Mutating a nanobody against UDP-glucose 6-dehydrogenase

Target, UDP-glucose 6-dehydrogenase from Bacteroidota (possibly a single domain): MEATENVNISQKVILVSEIEKYFEGNLEGKTIAMWGLAFKANTDDIREASSLDNINLLLQKGAKIVAYDLIAEENVRKLLGDKISYAKTMYDALEKADALFIATEWPEFKNPNFEMMAKKMNNKAIFDGRNMYPLEVPEQNGFYYKSIGRKTIQ

Starting nanobody (VHH): EVQLVESGGGLVQAGGSLRLSCAASGFLSNIIITYWYRQAPGKEREWVAAISSRGRTVYADSVKGRFTISRDNSKNTVYLQMNSLKPEDTAVYYCNVVNLINLLNEDEYWGQGTQVTVSS

The two are predicted to dock like this:
């Protein structure tokens, strides 16, 4: 039971470690765009690590965060204030971002304009905690794509 | 308890317009978002537009420029103004409300849907 719980905890934050690996162990000064700030509503299920857990870990590692969430922004702003930045649109969040982290599966994230994303971002890199896309979609658009439990697209 | 009722569907010629309404009754918190979805026969349900309680709007690319979502707080009603309708807009349109109780909990409500049919 405890070993299963530890694996689930590690899987929930594994994308932060994958972001860190992508930048060769150095997140200082990197800007991470974040799509989604809401939590899954289940306090007994640690597989559902909150967006706040991922944010705090990224900040501890020296990253800057620019987040977009149409619904949850106001509540997160009350908790985090100016510790992170908040974008008005999902694409404004990507402006000069070094990577994108997808934390909540809001419907507007399902079919994004990958050409626009590539134009705005410093790197074409997506770390997808919600498995929003079939693997071939970011691949065909030239994105590095790391998701949960599936092969990495280089 | 929250109930959602869609109305305004019907048969319209291509190029025409319809306005859908989603009327909510019951208690909602201060933080809500209303979505419109649609589902054509044999297709997956797809998101169309959203409006937050603070009036922020966002649209799927397939309807941007043709559809406008709006809110009348005095009537607790959200509208979808659909202009320049095409046969591919034919679907059952559903209203969906997501209410964040806090960052860990959310309530979700669906209406029964209203049929929109666009003839060529």
């Amino acid at each position: 039971m405890e070993a299963t719980e530890n694996v689930n905890i590690s899987q929930k934050v594994i994308l932060v470690s994958e972001i860190e690996k992508y930048f060769e162990g150095n997140l200082e000064g990197k800007t991470i765009a974040m799509w989604g700030l809401a939590f899954k509503a289940n306090t007994d299920d640690i597989r559902e690590a909150s967006s706040l857990d991922n944010i705090n870990l990224l900040l501890q590692k020296g990253a800057k965060i620019v987040a977009y969430d149409l619904i949850a922004e106001e509540n997160v702003r009350k908790l985090l204030g100016d510790k992170i930045s908040y974008a008005k649109t999902m694409y404004d969040a990507l402006e000069k971002a070094d990577a994108l982290f997808i934390a909540t599966e809001w419907p507007e994230f399902k079919n994004p304009n990958f050409e626009m994303m590539a134009k705005k971002m410093n790197n074409k890199a997506i770390f997808d905690g919600r498995n929003m896309y079939p693997l071939e979609v970011p691949e065909q658009n030239g994105f590095y794509y790391k998701s949960i439990g599936r092969k990495t697209i280089q | 308890e929250v109930q959602l009722v869609e109305s305004g569907g019907g048969l319209v010629q291509a190029g025409g317009s319809l306005r859908l309404s989603c009327a909510a009754s019951g208690f909602l918190s201060n933080i809500i978002i209303t979505y419109w979805y649609r589902q054509a026969p044999g297709k997956e349900r797809e998101w169309v537009a959203a409006i937050s309680s603070r009036g922020r709007t966002v649209y799927a690319d397939s309807v941007k420029g043709r559809f406008t979502i709006s809110r009348d707080n005095s009537k607790n009603t959200v509208y979808l103004q659909m202009n320049s309708l095409k046969p591919e807009d034919t679907a059952v349109y559903y209203c969906n409300v997501v209410n964040l109780i806090n960052l860990l909990n959310e309530d979700e409500y669906w209406g029964q849907g209203t049929q929109v049919t666009v003839s060529s």

Structures and binding effects alike were computed, not measured, and may be mistaken. Numbering is sequential along each chain, without an antibody scheme.

The site consisted of loops and neighbouring helices. Binder CDR1 lay against hydrophobic target L70 and I71, while binder Y35, Y37 and W47 gathered around target P107. CDR2 arginines paired with target E73 and E74, and CDR3 hydrogen-bonded to the backbone of target F39 and A41. Each trial started from the template, the best design so far, and mutations were carried forward only where stated.

1. I33L changed a CDR1 residue touching target L70 and I71; L103F changed a CDR3 residue touching target V76 and the F39 backbone. Carrying these, the binder was impaired in predicted binding relative to the template. The pose shifted: L33 met target I71 and W106, F103 only grazed target F39, and binder Y37 and L100 lost contacts. The ring may have fitted this loop arrangement poorly.

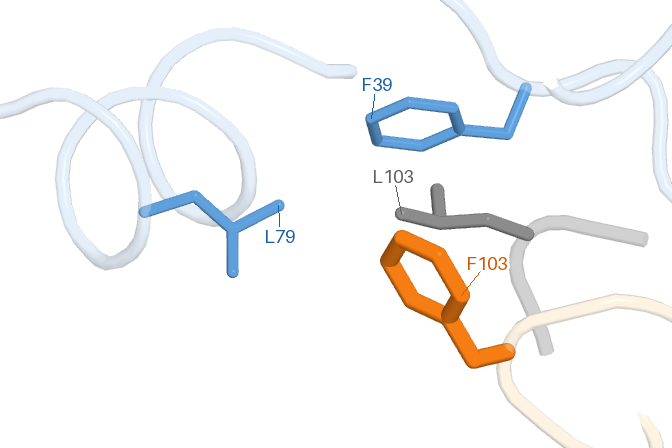
L103F near target F39 and L79, with the old binder overlaid on the new pose (old side chain gray, new orange, target blue). The close-ups each come from a single predicted structure, whose polar contacts are dashed; the text follows the consensus of the predictions, so the two can differ.

2. V58R replaced a CDR2 valine resting against target E108, and N105M a CDR3 asparagine grazing target A41. With these, modelled association seemed to deteriorate sharply. The binder could not be placed reliably, leaving no contacts to explain the loss. Arginine may have been too long despite the nearby acid.

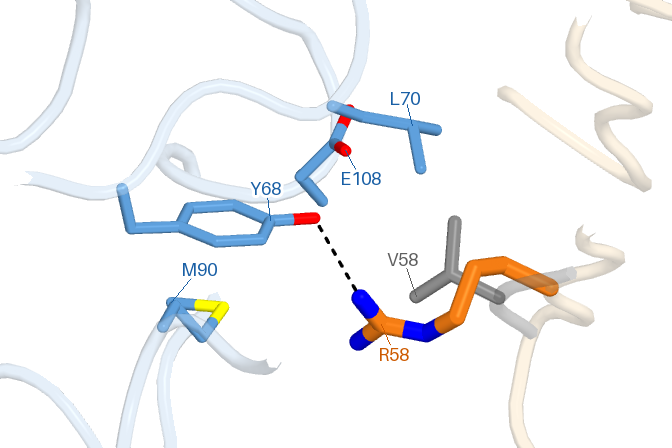
V58R with target Y68, L70 and E108.

3. I33L was combined with Y35L, S52A and R54H. Binder Y35 had touched target P107, S52 had grazed target L70, and R54 had paired with target E74. Engineered into the template, these mutations loosened predicted binding. In a shifted pose, L35 still met target P107, and A52 and H54 reached target L70. Losing the salt bridge and contacts from binder L100 and L103 probably outweighed the gains.

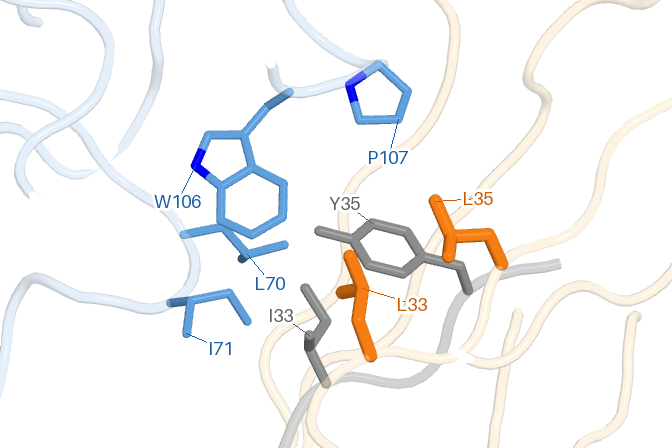
I33L and Y35L with target L70, I71, W106 and P107.

4. R56M removed an arginine that touched target L70, paired with E73 and hydrogen-bonded to the K88 backbone; L100M replaced a leucine against target I71 and A72. Carrying both, the binder was greatly impaired in computed binding. No dependable pose emerged. Methionine cannot reproduce arginine's polar interactions, a plausible cause.

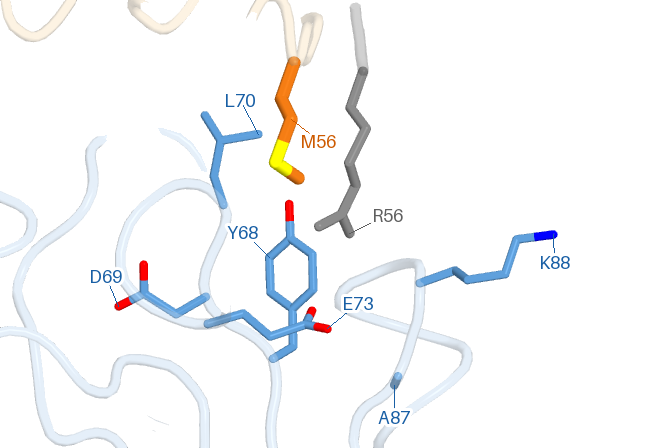
R56M with target L70, E73 and K88.

5. L103Y and L104W enlarged the CDR3 leucines whose backbones bonded to target F39 and A41, respectively. With these, predicted association seemed to hold, and the template stayed. The binder shifted, with Y103 skimming target D45 and R47, and W104 lying against target R47 and E48. This new surface perhaps offset the contacts lost elsewhere.

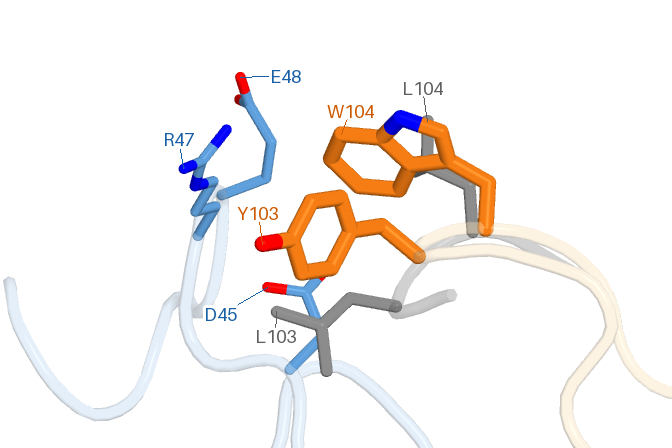
L103Y and L104W near target D45, R47 and E48, with the old binder overlaid on the new pose.

6. A50D and S52R put charges at small CDR2 positions that had only brushed target L70. Engineered into the template, they greatly loosened predicted binding. The complex could not be modelled with confidence. Larger, charged groups were possibly hard to bury beside a leucine.

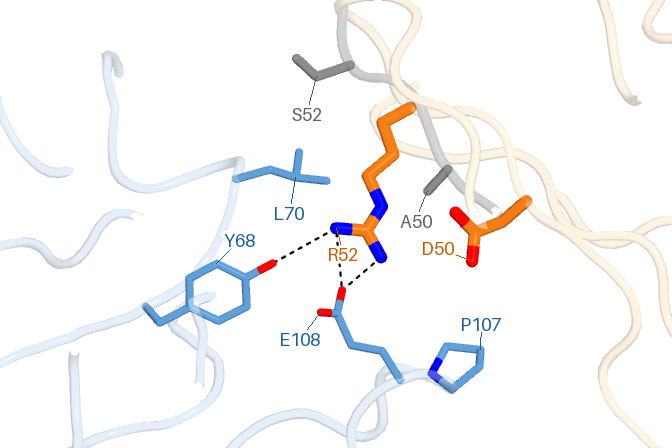
S52R and A50D with target L70, P107 and E108.

7. I33S, Y35R, L100F and L104F altered binder residues that together covered target F39, L70, I71, A72 and P107. Carrying these, the binder was severely impaired in predicted binding. Its placement became uncertain. Polar groups in CDR1 or added bulk in CDR3 could each have disrupted hydrophobic packing.

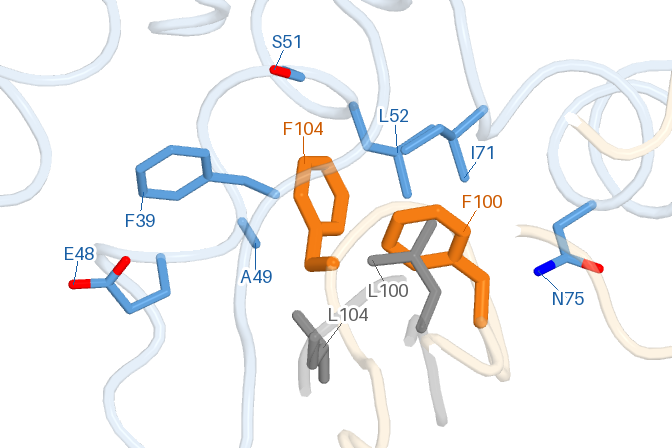
L104F and L100F with target F39, L52 and I71.

8. R56W replaced the arginine engaging target L70, E73 and K88, and L103M the leucine beside target F39 and V76. With these, computed association seemed to deteriorate badly. No trustworthy pose was found. As in trial 4, loss of the arginine was a likely contributor, though it was not isolated.

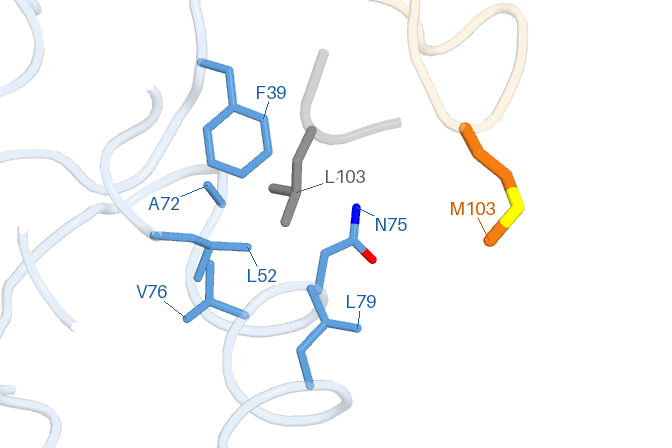
L103M near target F39, V76 and L79, with the variant overlaid on the earlier pose.

9. N99E and E106Y changed CDR3, where N99 had no stable contact and E106 merely brushed target W106. Engineered into the template, they greatly tightened predicted binding, and both were carried forward. Y106 nestled among target A38, F39, K40 and W106, hydrogen-bonded to target E105, and paired its backbone with target F39 and A41. Binder V98 gained target W106, and binder L103 moved to target N75 and L79. Since E99 made no lasting contact, the tyrosine was the likelier cause, although an indirect effect of E99 remained possible.

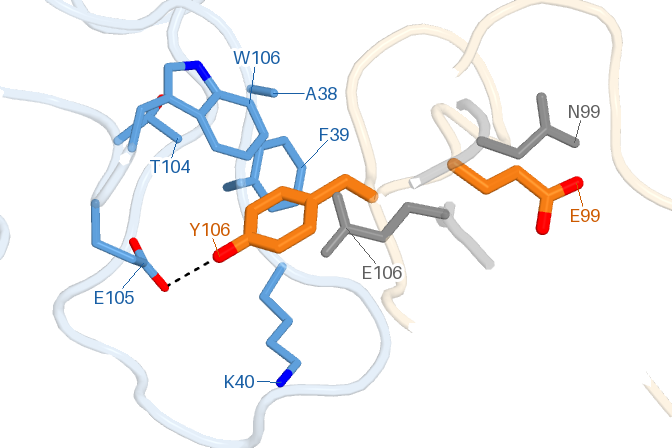
E106Y and N99E with target F39, K40, E105 and W106.

10. I32R, R54K, L103F and L104V came together. Binder I32 had grazed target I71, R54 had paired with target E74, and the leucines had engaged target F39, L52, N75, V76 and L79. Carrying these, the binder was improved in predicted binding and became the template. K54 kept the salt bridge, V104 kept its backbone bond to target F39, and R32 stayed peripheral. F103 lay against target L52, N75 and L79, suggesting that the rearranged loop now accommodated the ring tried in trial 1.

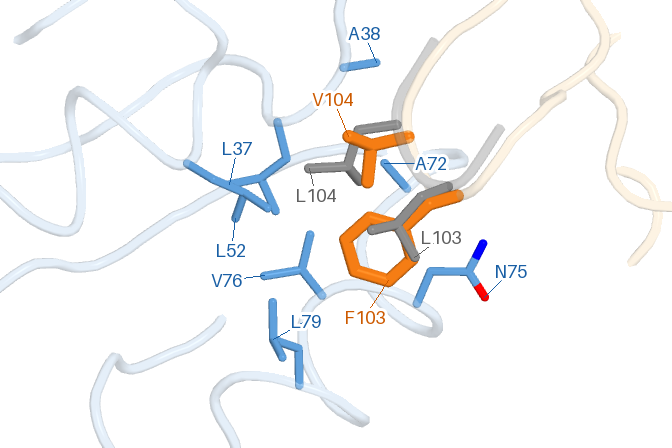
L104V and L103F with target L52, N75, V76 and L79.

11. A50L and S52A altered largely unengaged CDR2 positions, while F103L and Y106W replaced the rings beside target L52 and W106, respectively. With these, modelled association seemed to deteriorate. L50 reached target L70, but L103 lost target L52, and the new tryptophan kept its packing without the hydrogen bond to target E105. Binder R56 also lost its salt bridge. Any of these losses could have contributed.

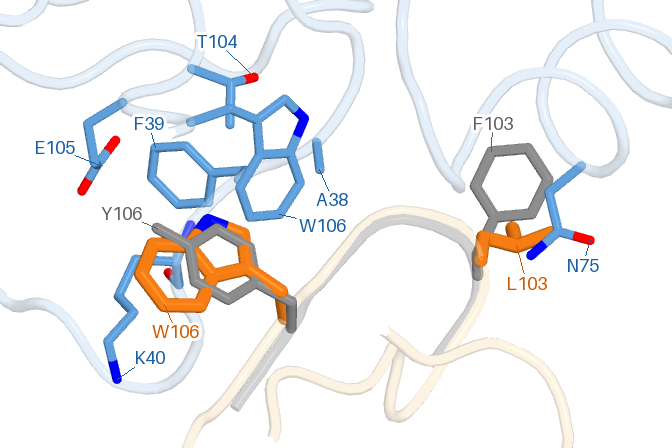
Y106W and F103L with target F39, N75, E105 and W106.

12. K54D, F103Q, N105D and Y106G replaced the partner of target E74 and CDR3 residues gripping target L52, N75, L79 and the A38–A41 loop. Engineered into the template, they loosened predicted binding drastically. None of the new residues held a stable contact. Charge repulsion and the loss of aromatic packing probably compounded each other.

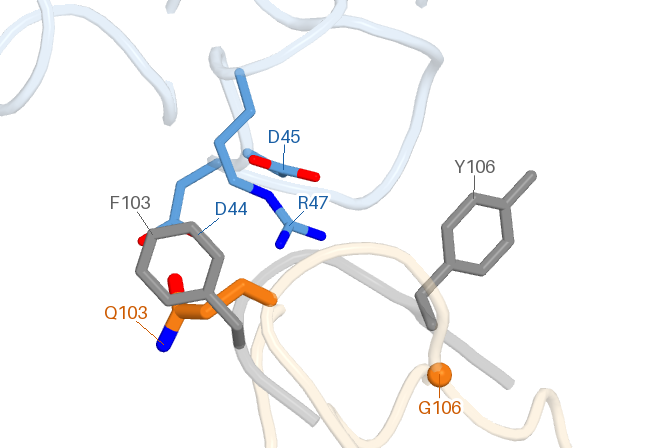
Y106G and F103Q near target D44, D45 and R47, with the old binder overlaid on the new pose.

13. R32P changed a residue grazing target I71, and Y106E reverted the tyrosine lodged by target F39 and W106. Carrying both, the binder was greatly impaired in computed binding. The pose shifted, and P32 touched target I71 while binder E106 disengaged. E99 was still present, which supported the tyrosine's importance in trial 9, though the proline clouded the comparison.

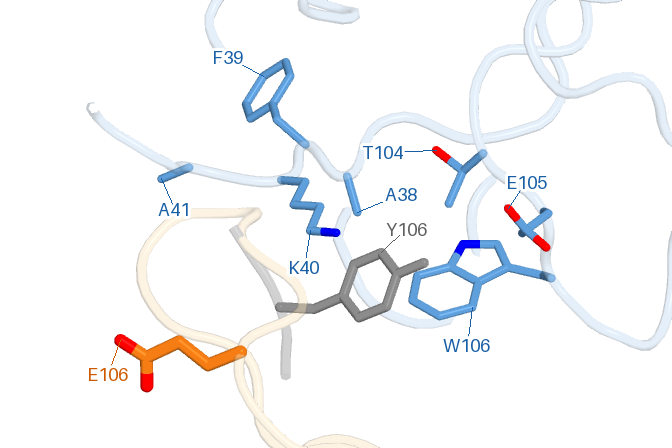
Y106E with target F39, K40, E105 and W106.

14. R56K changed the partner of target E73, and Y106N the ring against target A38–K40 and W106. With these, predicted association seemed to deteriorate steeply. K56 retained target L70 and K88 but lost the salt bridge, and N106 found no stable partner. Binder F103 and V104 lost backbone hydrogen bonds, suggesting that the tyrosine had steadied its neighbours.

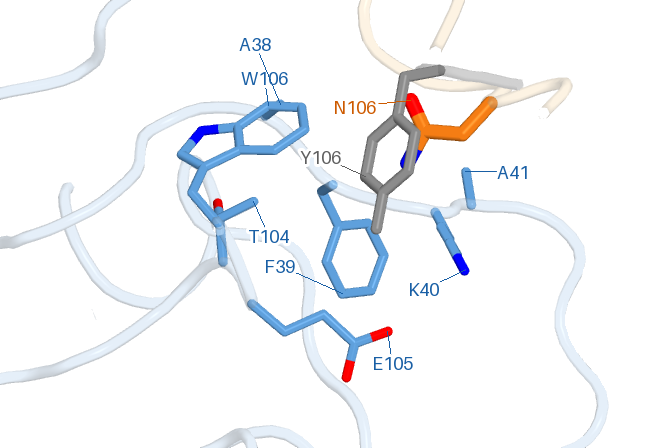
Y106N with target A38, F39, K40 and W106.

15. I31T and Y35W altered residues on target I71 and P107; N105D and Y106S altered residues along the target A38–A41 loop. Engineered into the template, they greatly loosened modelled binding. T31 kept its contact and W35 spread onto target W106 and E108, but D105 nearly detached. S106 retained the backbone bonds to target F39 and A41, so backbone pairing alone was apparently insufficient.

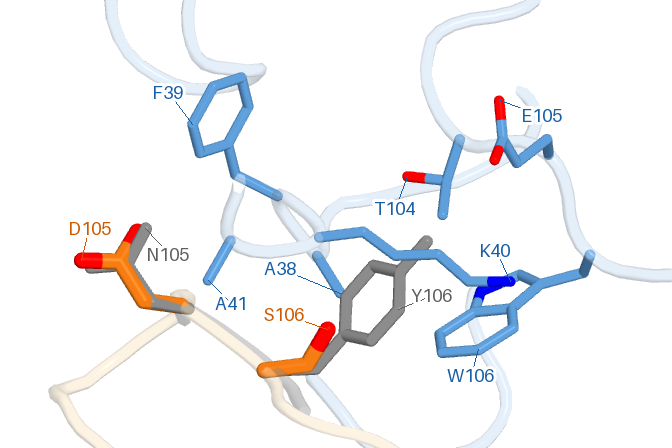
Y106S and N105D with target F39, A41 and W106.

16. I33L changed the residue on target L70 and I71, and N105I one that touched target A41 and hydrogen-bonded to the F39 backbone. Carrying these, the binder was improved in predicted binding and became the template. L33 kept the same partners, I105 lay against target F39 and A41, and binder Y35 gained a hydrogen bond to target E108. Hydrophobic contact at binder position 105 plausibly repaid its lost hydrogen bond, though neither mutation was tested alone.

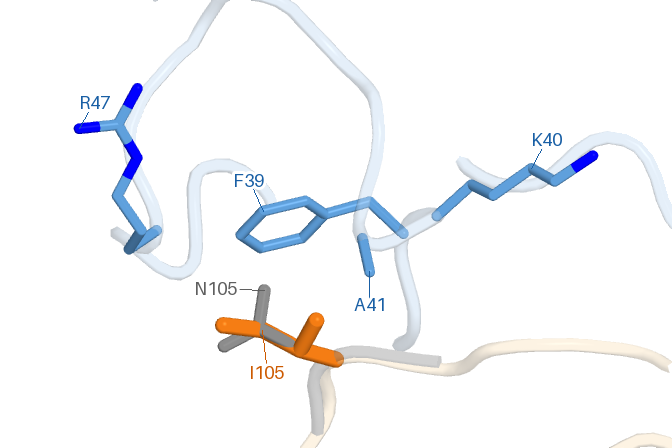
N105I with target F39, K40, A41 and R47.

17. K54E and R56Q removed the partners of target E74 and E73, while V58F and I105W enlarged residues on target L70, F39 and A41. With these, computed association seemed to deteriorate severely. E54 and Q56 disengaged, F58 stayed on target L70, and W105 met target F39 and K40. The larger rings probably could not compensate for the missing salt bridges.

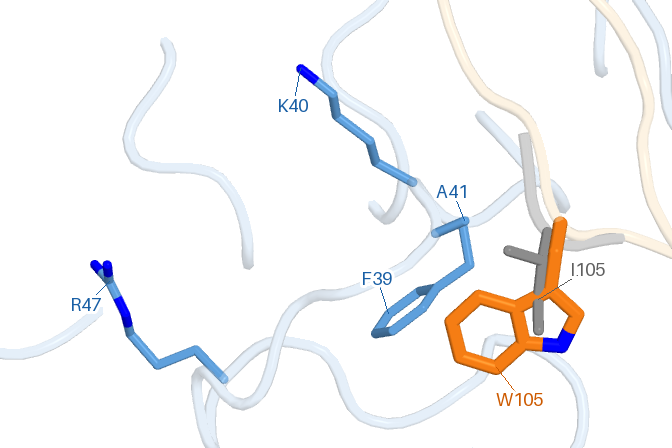
I105W with target F39, K40, A41 and R47.

18. V98W enlarged a valine touching target I71 and W106, and F103N removed the ring against target L52, N75 and L79. Engineered into the template, they loosened predicted binding by a wide margin. W98 traded target I71 for K40, N103 kept only the backbone hydrogen bond to target N75, and neighbouring CDR3 contacts fell away. Crowding and lost hydrophobic coverage were both plausible causes.

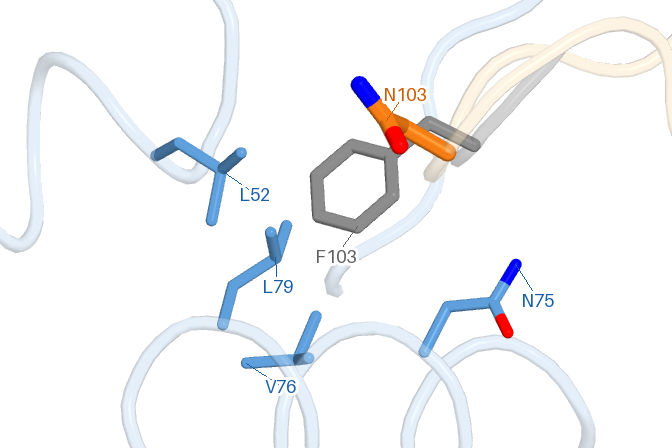
F103N with target L52, N75, V76 and L79.

The best design came from trial 16. It carried I32R, I33L, R54K, N99E, L103F, L104V, N105I and E106Y, had a confidently modelled interface, and was predicted to bind far better than the start.

Final sequence: EVQLVESGGGLVQAGGSLRLSCAASGFLSNIRLTYWYRQAPGKEREWVAAISSKGRTVYADSVKGRFTISRDNSKNTVYLQMNSLKPEDTAVYYCNVVELINFVIYDEYWGQGTQVTVSS

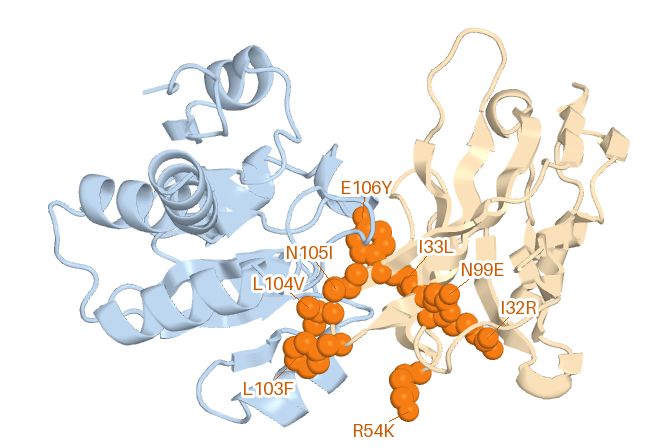
The final complex, with the target pale blue, the binder pale orange, and side chains differing from the start as orange spheres.

The predictions favored, above all, a CDR3 that paired with the backbone of target F39 and A41 while covering the surrounding hydrophobic surface. Tyrosine suited binder position 106, supplying both a ring against target W106 and a hydrogen bond to target E105. Alongside it, the favored binder residues were F103 against target L52 and L79, and aliphatic side chains at 98, 100, 104 and 105.

Elsewhere, the predictions favored aliphatic residues at binder 31, 33 and 58 over target L70 and I71, and aromatics at binder 35, 37 and 47 around target P107. Target E74 was best matched by lysine or arginine at binder 54, and target E73 by arginine at binder 56. Designs fared poorly when they removed those positive charges, put small or non-aromatic polar residues at binder 106, placed amides at 103, or added charges at 50 and 52. Because every trial combined mutations, each single-position preference remained an inference.